Designing a minibinder against a Dyadobacter DUF3108 protein

The target is a DUF3108 domain-containing protein from Dyadobacter, or possibly one domain of it.

Target sequence: MKQTLYLLSFMLFAGFISAAQAPNSIPGEYHLQGVMETASALLLKPDSTFELYFSYGAMDRQGNGKWQFQDGKIILNSRPRPERDFALVTSKIASDDFTTIKIVDSNAQILPFFETLIKTSGGEKYGKMNQEGIFQIPKTKTTGIDLFFTLAPERYTSFPVESDDNYFEFRIEPWIIEIFVENIVLKPEKDGLVGEHPLLKGDAFSYEKMK

Starting binder: MTIREFLEERLGGKSGVSFMEVEEIAKELVQRYDDLDEIIEELEEYLDEEEFEDRDVTLSQFRRALYRAWDEKQ

Folding the sequences together gives this model.
């Protein structure tokens, strides 16, 4: 009775102190170390938001969200990733001879960086988009379409096809290069952080705090 | 060596791979072996048996990388 009330009060007070009292040394700019051909920076802000930057190949990507300090660990989360990075704009029967995939965007220079796997009853057909955003094969019964952007290679979008259509036109969603973060865990160290990265596999990446 | 032995050498002890590793491994698989369907079948079985995290995403990344490398080989 009285002892139970004190225990509950103590637990609430301890939880409040822990949640409200992230070490003042945690906010700052951190740079990923020791990963060949990449550059990545994590900015942990005093208002419990973060910005994440990642550079690989010809593409710079970024994301943002909130960080929390719990049980001696930093946990990062962004907004939920949207289900698809492409939207089907047009689907129809357009040719007696061909099956066509087209990606449309106002920036034609990115169109050749898209790829597709066309799923058929007889197997998969791989293709690269040309400078007009088009890939075309001899007409085939299509059961699904996977779309890839080679500059964000960790993700793809899949569309089931239950019609006899042979022309498919897609637009690119504005978040296609955005970095989404789900429960990424980092541990403070003397001179930085050690832990995960949303675009890499592993749990012991080293981040150095900048001065 | 067999496809399975290659996969155990390159992926053994792991529960996940980066997209950079996927590209590298796919190129090596296509260079070493002459049957793309067998490569894909062995890879799918391996990922299932080893209980890879994000198995469907990983397999899709491998399929794309394998088909691309195969197309370039031709």
């Amino acid at each position: 009775m009285k002892q139970t009330l004190y225990l509950l009060s103590f637990m609430l007070f301890a939880g409040f102190i822990s949640a409200a009292q992230a070490p003042n040394s945690i906010p700052g700019e951190y740079h990923l170390q020791g990963v060949m051909e990449t550059a990545s920076a994590l900015l942990l802000k005093p208002d419990s938001t973060f910005e994440l930057y990642f550079s690989y190949g010809a593409m710079d990507r970024q994301g943002n969200g909130k960080w929390q300090f719990q049980d001696g660990k930093i946990i990062l989360n962004s907004r939920p990733r949207p289900e698809r990075d492409f939207a089907l704009v047009t689907s129809k029967i357009a040719s007696d001879d061909f099956t066509t995939i087209k990606i449309v965007d106002s920036n034609a220079q990115i169109l050749p960086f898209f790829e597709t796997l066309i799923k058929t009853s007889g197997g998969e057909k791989y293709g690269k988009m040309n400078q007009e955003g088009i890939f075309q094969i001899p007409k085939t019964k299509t059961t699904g379409i996977d779309l890839f952007f080679t500059l964000a290679p960790e993700r793809y979008t899949s569309f089931p096809v239950e019609s006899d259509d042979n022309y498919f036109e897609f637009r690119i969603e504005p978040w296609i290069i955005e970095i989404f973060v789900e429960n990424i865990v980092l541990k403070p160290e003397k001179d930085g952080l050690v832990g995960e990265h949303p675009l890499l596999k592993g749990d012991a990446f080293s981040y150095e705090k900048m001065k | 060596m067999t496809i399975r032995e290659f996969l155990e050498e390159r992926l053994g002890g792991k529960s996940g791979v980066s997209f950079m590793e996927v590209e590298e491994i796919a190129k090596e698989l296509v260079q070493r072996y002459d049957d793309l369907d067998e490569i894909i079948e062995e890879l799918e079985e391996y990922l299932d048996e080893e209980e890879f995290e994000d198995r469907d995403v990983t397999l899709s990344q491998f399929r794309r990388a394998l088909y691309r490398a195969w197309d370039e080989k031709q």

The structures described here are predictions, and every binding outcome is inferred from them rather than measured.

1. What happens with D71I, which puts a branched hydrophobic side chain in place of an acid on the binder's fourth helix? It is predicted to impair binding. Ile71 rests against target Tyr126, just as Asp71 does. Elsewhere, binder Tyr67 stops packing against target Glu124, and binder Arg63 ends up near another positive charge, target Lys119. These indirect changes may be the cost, and the starting binder remains the working design.

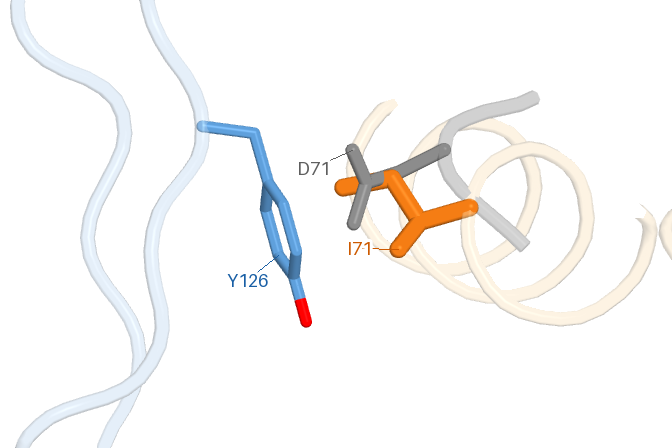
D71I beside target Tyr126, with the old side chain in gray, the new one in orange and the target residue in blue. In every panel, a dashed line is a polar contact in that particular model; the discussion ignores those that don't recur across predictions.

2. How does the binder respond to F19E, a change from an aromatic ring to an acid on helix 2? The substitution is predicted to impair binding severely. Binder Phe19 nestles against target Phe54, Tyr56, Pro153 and Glu154, whereas the Glu19 variant cannot be placed reliably on the target. A negative charge probably suits neither this largely nonpolar patch nor the nearby Glu154. Phe19 stays.

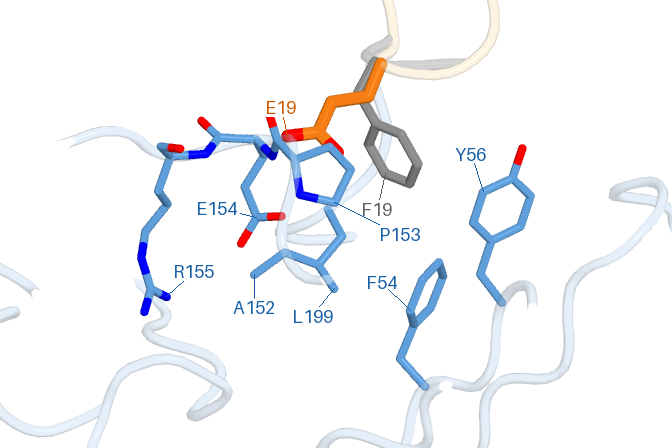
F19E, laid onto the earlier design's pose, with target residues including Phe54, Tyr56, Pro153 and Glu154.

3. What does Q61L, a swap of a polar amide for leucine on helix 4, do? This variant is predicted to improve binding. Binder Gln61 lies against target Glu154 and hydrogen-bonds to its backbone. Leu61 gives up that bond but touches target Phe148 and Arg155 as well as Glu154, and binder Ser18 picks up a contact with target Leu200. The wider nonpolar contact seems to be worth more than the hydrogen bond, and Q61L enters the working design.

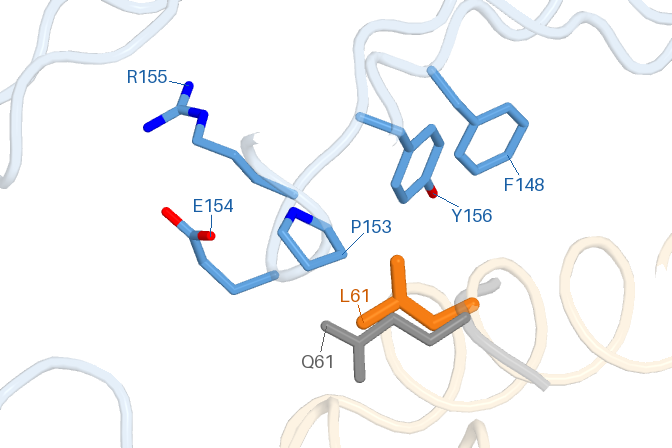
Q61L among target Phe148, Pro153, Glu154, Arg155 and Tyr156.

4. What comes of F19M, which keeps this helix 2 position hydrophobic but makes it flexible? It is predicted to impair binding greatly. In the working design, binder Phe19 meets target Phe54, Tyr56, Pro153, Glu154 and Leu199; with methionine, no dependable bound arrangement emerges. Hydrophobicity alone appears insufficient, perhaps because a thin chain cannot offer the flat face that aromatic rings and proline pack well against. The substitution is dropped.

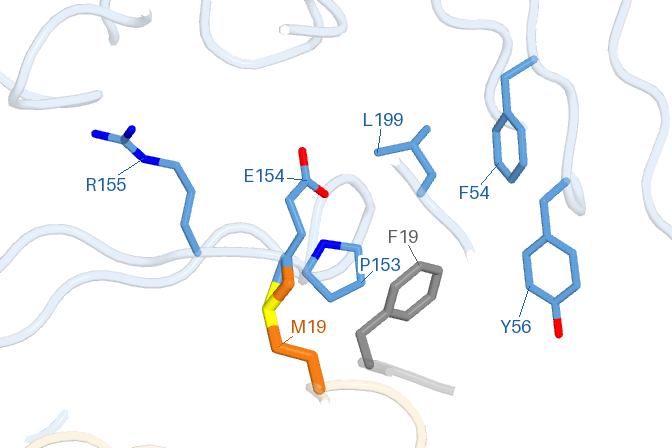
F19M with target Phe54, Tyr56, Pro153, Glu154, Arg155 and Leu199.

5. What is the effect of S60G, which removes a small polar side chain from helix 4? The change is predicted to improve binding. Binder Ser60 touches target Tyr156 and hydrogen-bonds to it, while Gly60 only grazes that residue and target Phe148. However, Tyr156 now forms a hydrogen bond with the backbone of binder Asp56 and contacts binder Leu61. Glycine usually costs a helix some stability, but here it may let the helix settle more snugly against the tyrosine. The working design becomes S60G+Q61L.

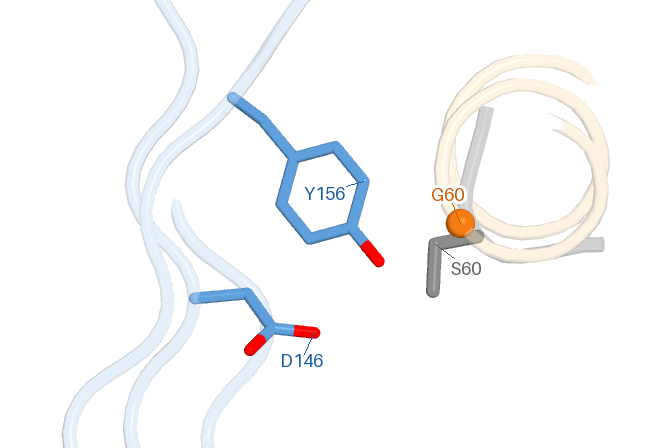
S60G near target Asp146 and Tyr156.

6. How does G60N fare, placing an amide at the same position? It is predicted to impair binding sharply. Unlike glycine, binder Asn60 presses against target Tyr156 and hydrogen-bonds to target Asp146, and binder Arg64 gains a bond to the backbone of target Pro153. Yet the bond from the binder's Asp56 backbone to Tyr156 disappears, and binder Asp71 leaves target Tyr126. With glycine also preferred over serine, the likely lesson is that space here matters more than added hydrogen bonds. Gly60 is kept.

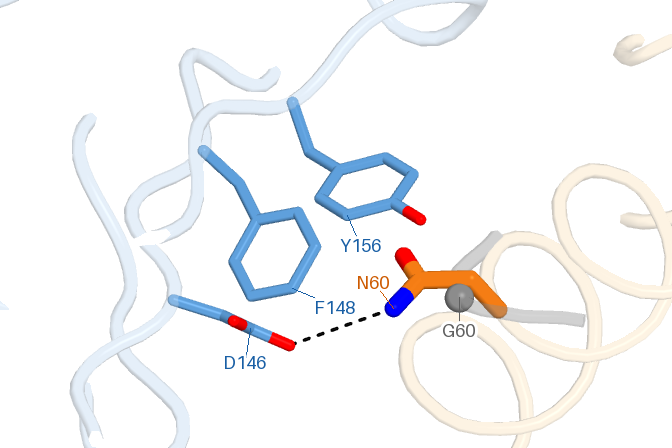
G60N with target Asp146, Phe148 and Tyr156.

7. What follows from F19W, a larger aromatic ring on helix 2? Binding is predicted to be impaired. Binder Trp19 retains contact with target Tyr56, Pro153 and Glu154 and adds a hydrogen bond to the backbone of target Leu199, but it loses target Phe54. Target Lys201 also trades its salt bridge with binder Glu53 for packing against binder Glu21. The bigger ring probably cannot seat itself as phenylalanine does, so the working design is unchanged.

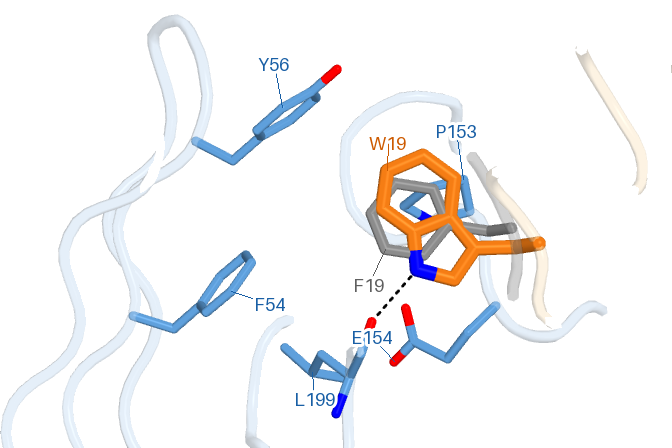
F19W among target Phe54, Tyr56, Pro153, Glu154 and Leu199.

8. What about R64Y, which exchanges a positive charge on helix 4 for a ring bearing a hydroxyl? It is predicted to leave binding about the same. Binder Arg64 forms a salt bridge with target Glu115 and leans on target Phe148. Tyr64 hydrogen-bonds to Glu115 instead and lies against it, Phe148 and target Tyr126. Binder Arg68 is no longer close to the like-charged target Lys128, but the binder's Asp56 backbone loses its bond to target Tyr156. Gains and losses seem to cancel, and Arg64 remains in the working design.

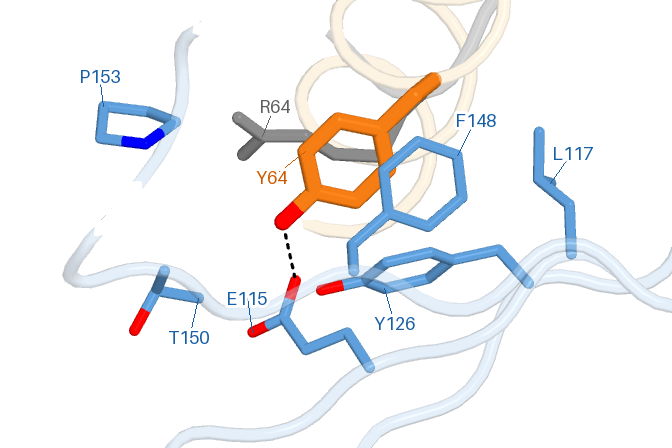
R64Y with target residues including Glu115, Leu117, Tyr126 and Phe148.

9. How is binding affected by D56E, which lengthens an acid on helix 4 by one carbon? Little change is predicted. Binder Glu56 makes the same hydrogen bond to target Tyr156 as Asp56 does. That bond comes from the binder's backbone, which probably explains why side-chain length matters so little. The substitution is not carried forward.

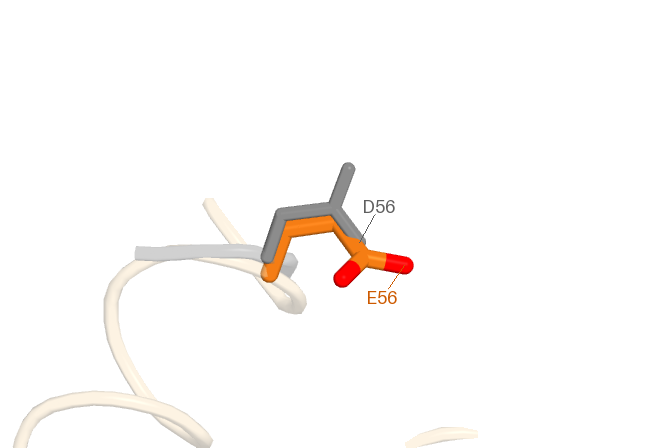
D56E, with no target residue near enough to be drawn.

10. What happens when F19Y adds a hydroxyl to the ring on helix 2? This is predicted to impair binding severely. Binder Tyr19 still touches target Pro153 and Glu154, but the contacts that Phe19 makes with target Phe54 and Tyr56 are gone. The hydroxyl may be too bulky or too polar for that spot, displacing the ring from its aromatic partners. The working design keeps phenylalanine.

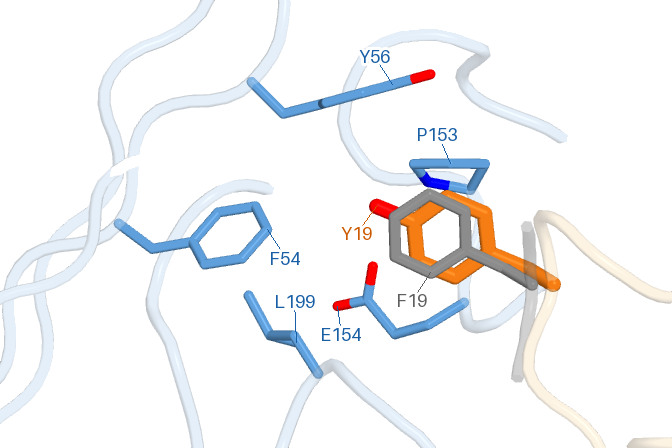
F19Y beside target Phe54, Tyr56, Pro153, Glu154 and Leu199.

11. What does S18Y do, setting a large ring in the loop just before helix 2? The variant is predicted to impair binding by a wide margin. Binder Ser18 touches target Leu200, and Tyr18 reaches target Lys201 as well. That lysine switches its salt bridge from binder Glu53 to binder Glu21, while binder Phe19 loses target Tyr56 and binder Asp71 loses target Tyr126. Making room for the ring appears to shift the binder at the expense of contacts across the interface, and Ser18 is retained.

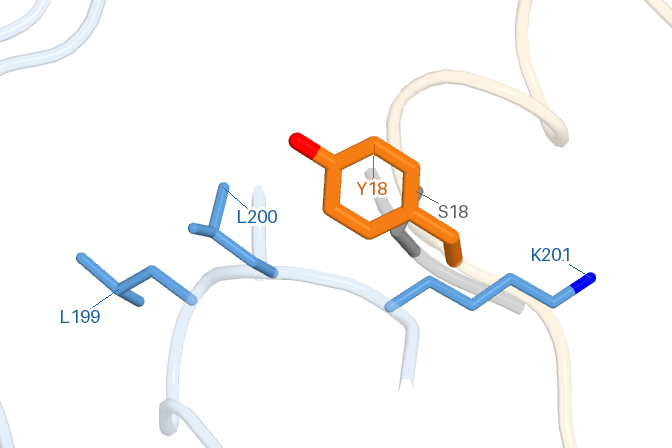
S18Y next to target Leu199, Leu200 and Lys201.

12. Where does R64F lead, with a purely hydrocarbon ring replacing the arginine on helix 4? It is predicted to improve binding. The salt bridge from binder Arg64 to target Glu115 is lost, but Phe64 fits among target Glu115, Thr116, Leu117, Tyr126, Asp146, Leu147, Phe148 and Tyr156. Binder Leu61 shifts from target Tyr156 to Phe148, and binder Arg68 no longer sits near target Lys128. Since tyrosine brings no predicted gain here, lacking the hydroxyl may be what lets the ring sink into this pocket. The working design is now S60G+Q61L+R64F.

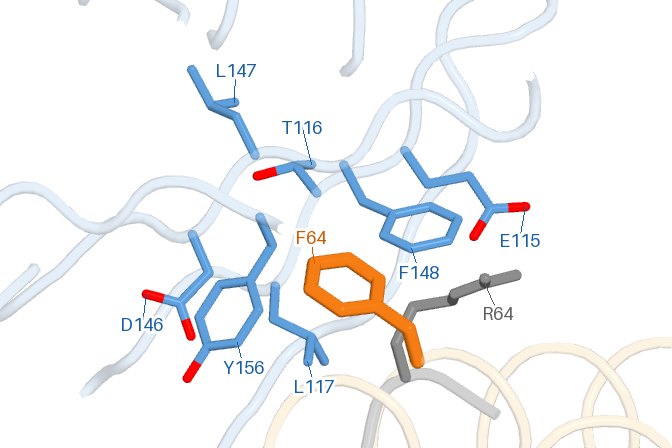
R64F with target Glu115, Thr116, Leu117, Asp146, Leu147, Phe148 and Tyr156.

13. What results from D56T, which turns the helix 4 acid into a neutral, branched residue? Predicted binding is essentially unchanged. Like Asp56, binder Thr56 hydrogen-bonds to target Tyr156 through its backbone. Together with D56E, this suggests that neither the charge nor the exact shape of this side chain counts for much. Asp56 stays in place.

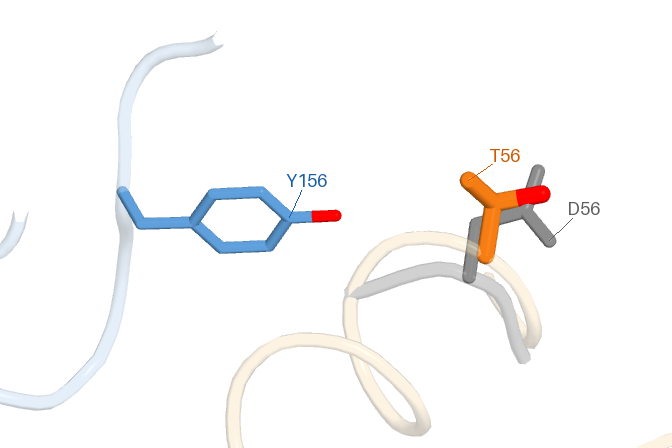
D56T beside target Tyr156.

14. How does E53D, which shortens an acid in a binder loop, turn out? It is predicted to make little difference to binding. Binder Glu53 forms a salt bridge with target Lys201, whereas Asp53 has no lasting contact with the target. The bridge therefore seems to contribute little, as is common for charge pairs that must compete with water. The working design retains Glu53.

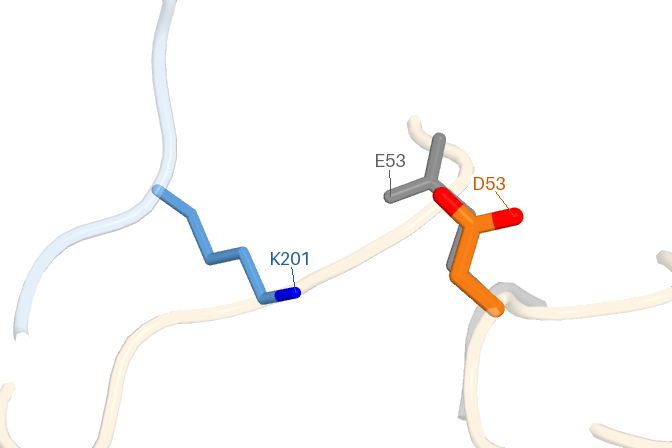
E53D and target Lys201.

15. What is the outcome of F19I, which puts a branched aliphatic side chain on helix 2? The substitution is predicted to impair binding. Binder Ile19 keeps the contacts with target Pro153 and Glu154 but does not reach target Phe54 or Tyr56, and neighboring binder Met20 also loses Tyr56. Isoleucine is probably too short to span the patch that phenylalanine covers, and it is set aside.

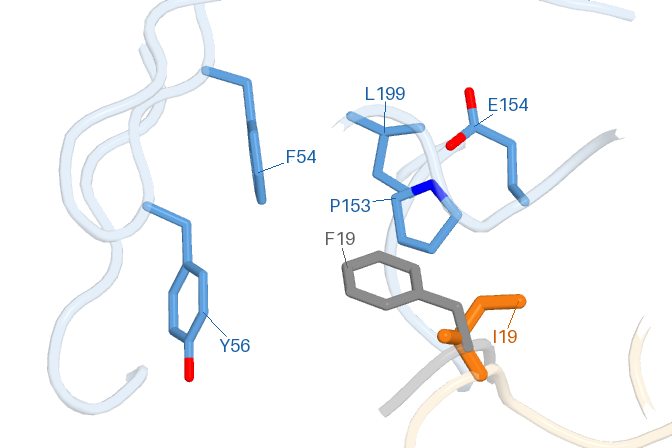
F19I with target Phe54, Tyr56, Pro153, Glu154 and Leu199.

16. What does V17Q bring, with a longer, polar side chain in the loop before helix 2? It is predicted to impair binding. Binder Val17 and Gln17 both merely brush target Lys201, so the local contacts do not explain the result. Farther away, binder Arg63 comes near the like-charged target Lys119, which may contribute. Val17 is kept.

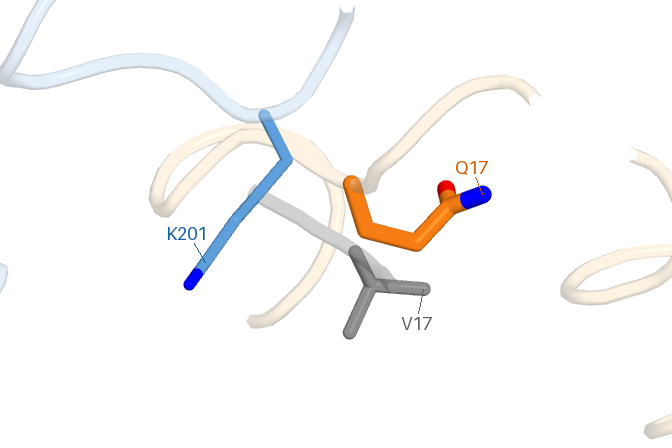
V17Q near target Lys201.

The best design overall is S60G+Q61L+R64F. It is predicted to bind far better than the starting binder, and its interface is modelled with confidence.

Final binder: MTIREFLEERLGGKSGVSFMEVEEIAKELVQRYDDLDEIIEELEEYLDEEEFEDRDVTLGLFRFALYRAWDEKQ

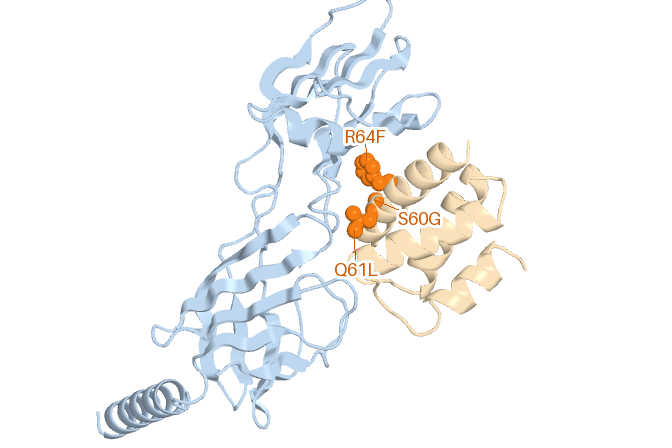
The whole final complex, with the target in pale blue, the binder in pale orange and the side chains that differ from the start as orange spheres.

What, then, does this target want from a binder? The predictions favor two phenylalanine anchors. On helix 2, binder Phe19 lies against target Phe54, Tyr56, Pro153 and Glu154, supported by binder Met20 against target Thr38, Tyr56 and Leu200. This site appears particular about shape, since glutamate, methionine, tryptophan, tyrosine and isoleucine at position 19 are all predicted to impair binding. On helix 4, binder Phe64 fills a pocket that includes target Leu117, Tyr126, Phe148 and Tyr156, where a plain ring is favored over arginine or tyrosine.

Around that second anchor, the predictions favor leucine at binder position 61 and glycine at position 60, which seems to leave room for target Tyr156 to bond with the backbone of binder residue 56. Binder Tyr67 adds packing against target Leu117, Glu124 and Tyr126, and binder Arg63 and Arg68 form salt bridges with target Glu124 and Glu115 respectively, though no variant tests these positions directly. Binder positions 53 and 56 tolerate the substitutions tried.

The predictions argue against replacing binder Phe19, adding a side chain at position 60, or introducing tyrosine at 18, glutamine at 17 or isoleucine at 71. On this surface they tend to favor well-fitted nonpolar packing over an extra hydrogen bond or salt bridge, especially when the new interaction disturbs contacts elsewhere.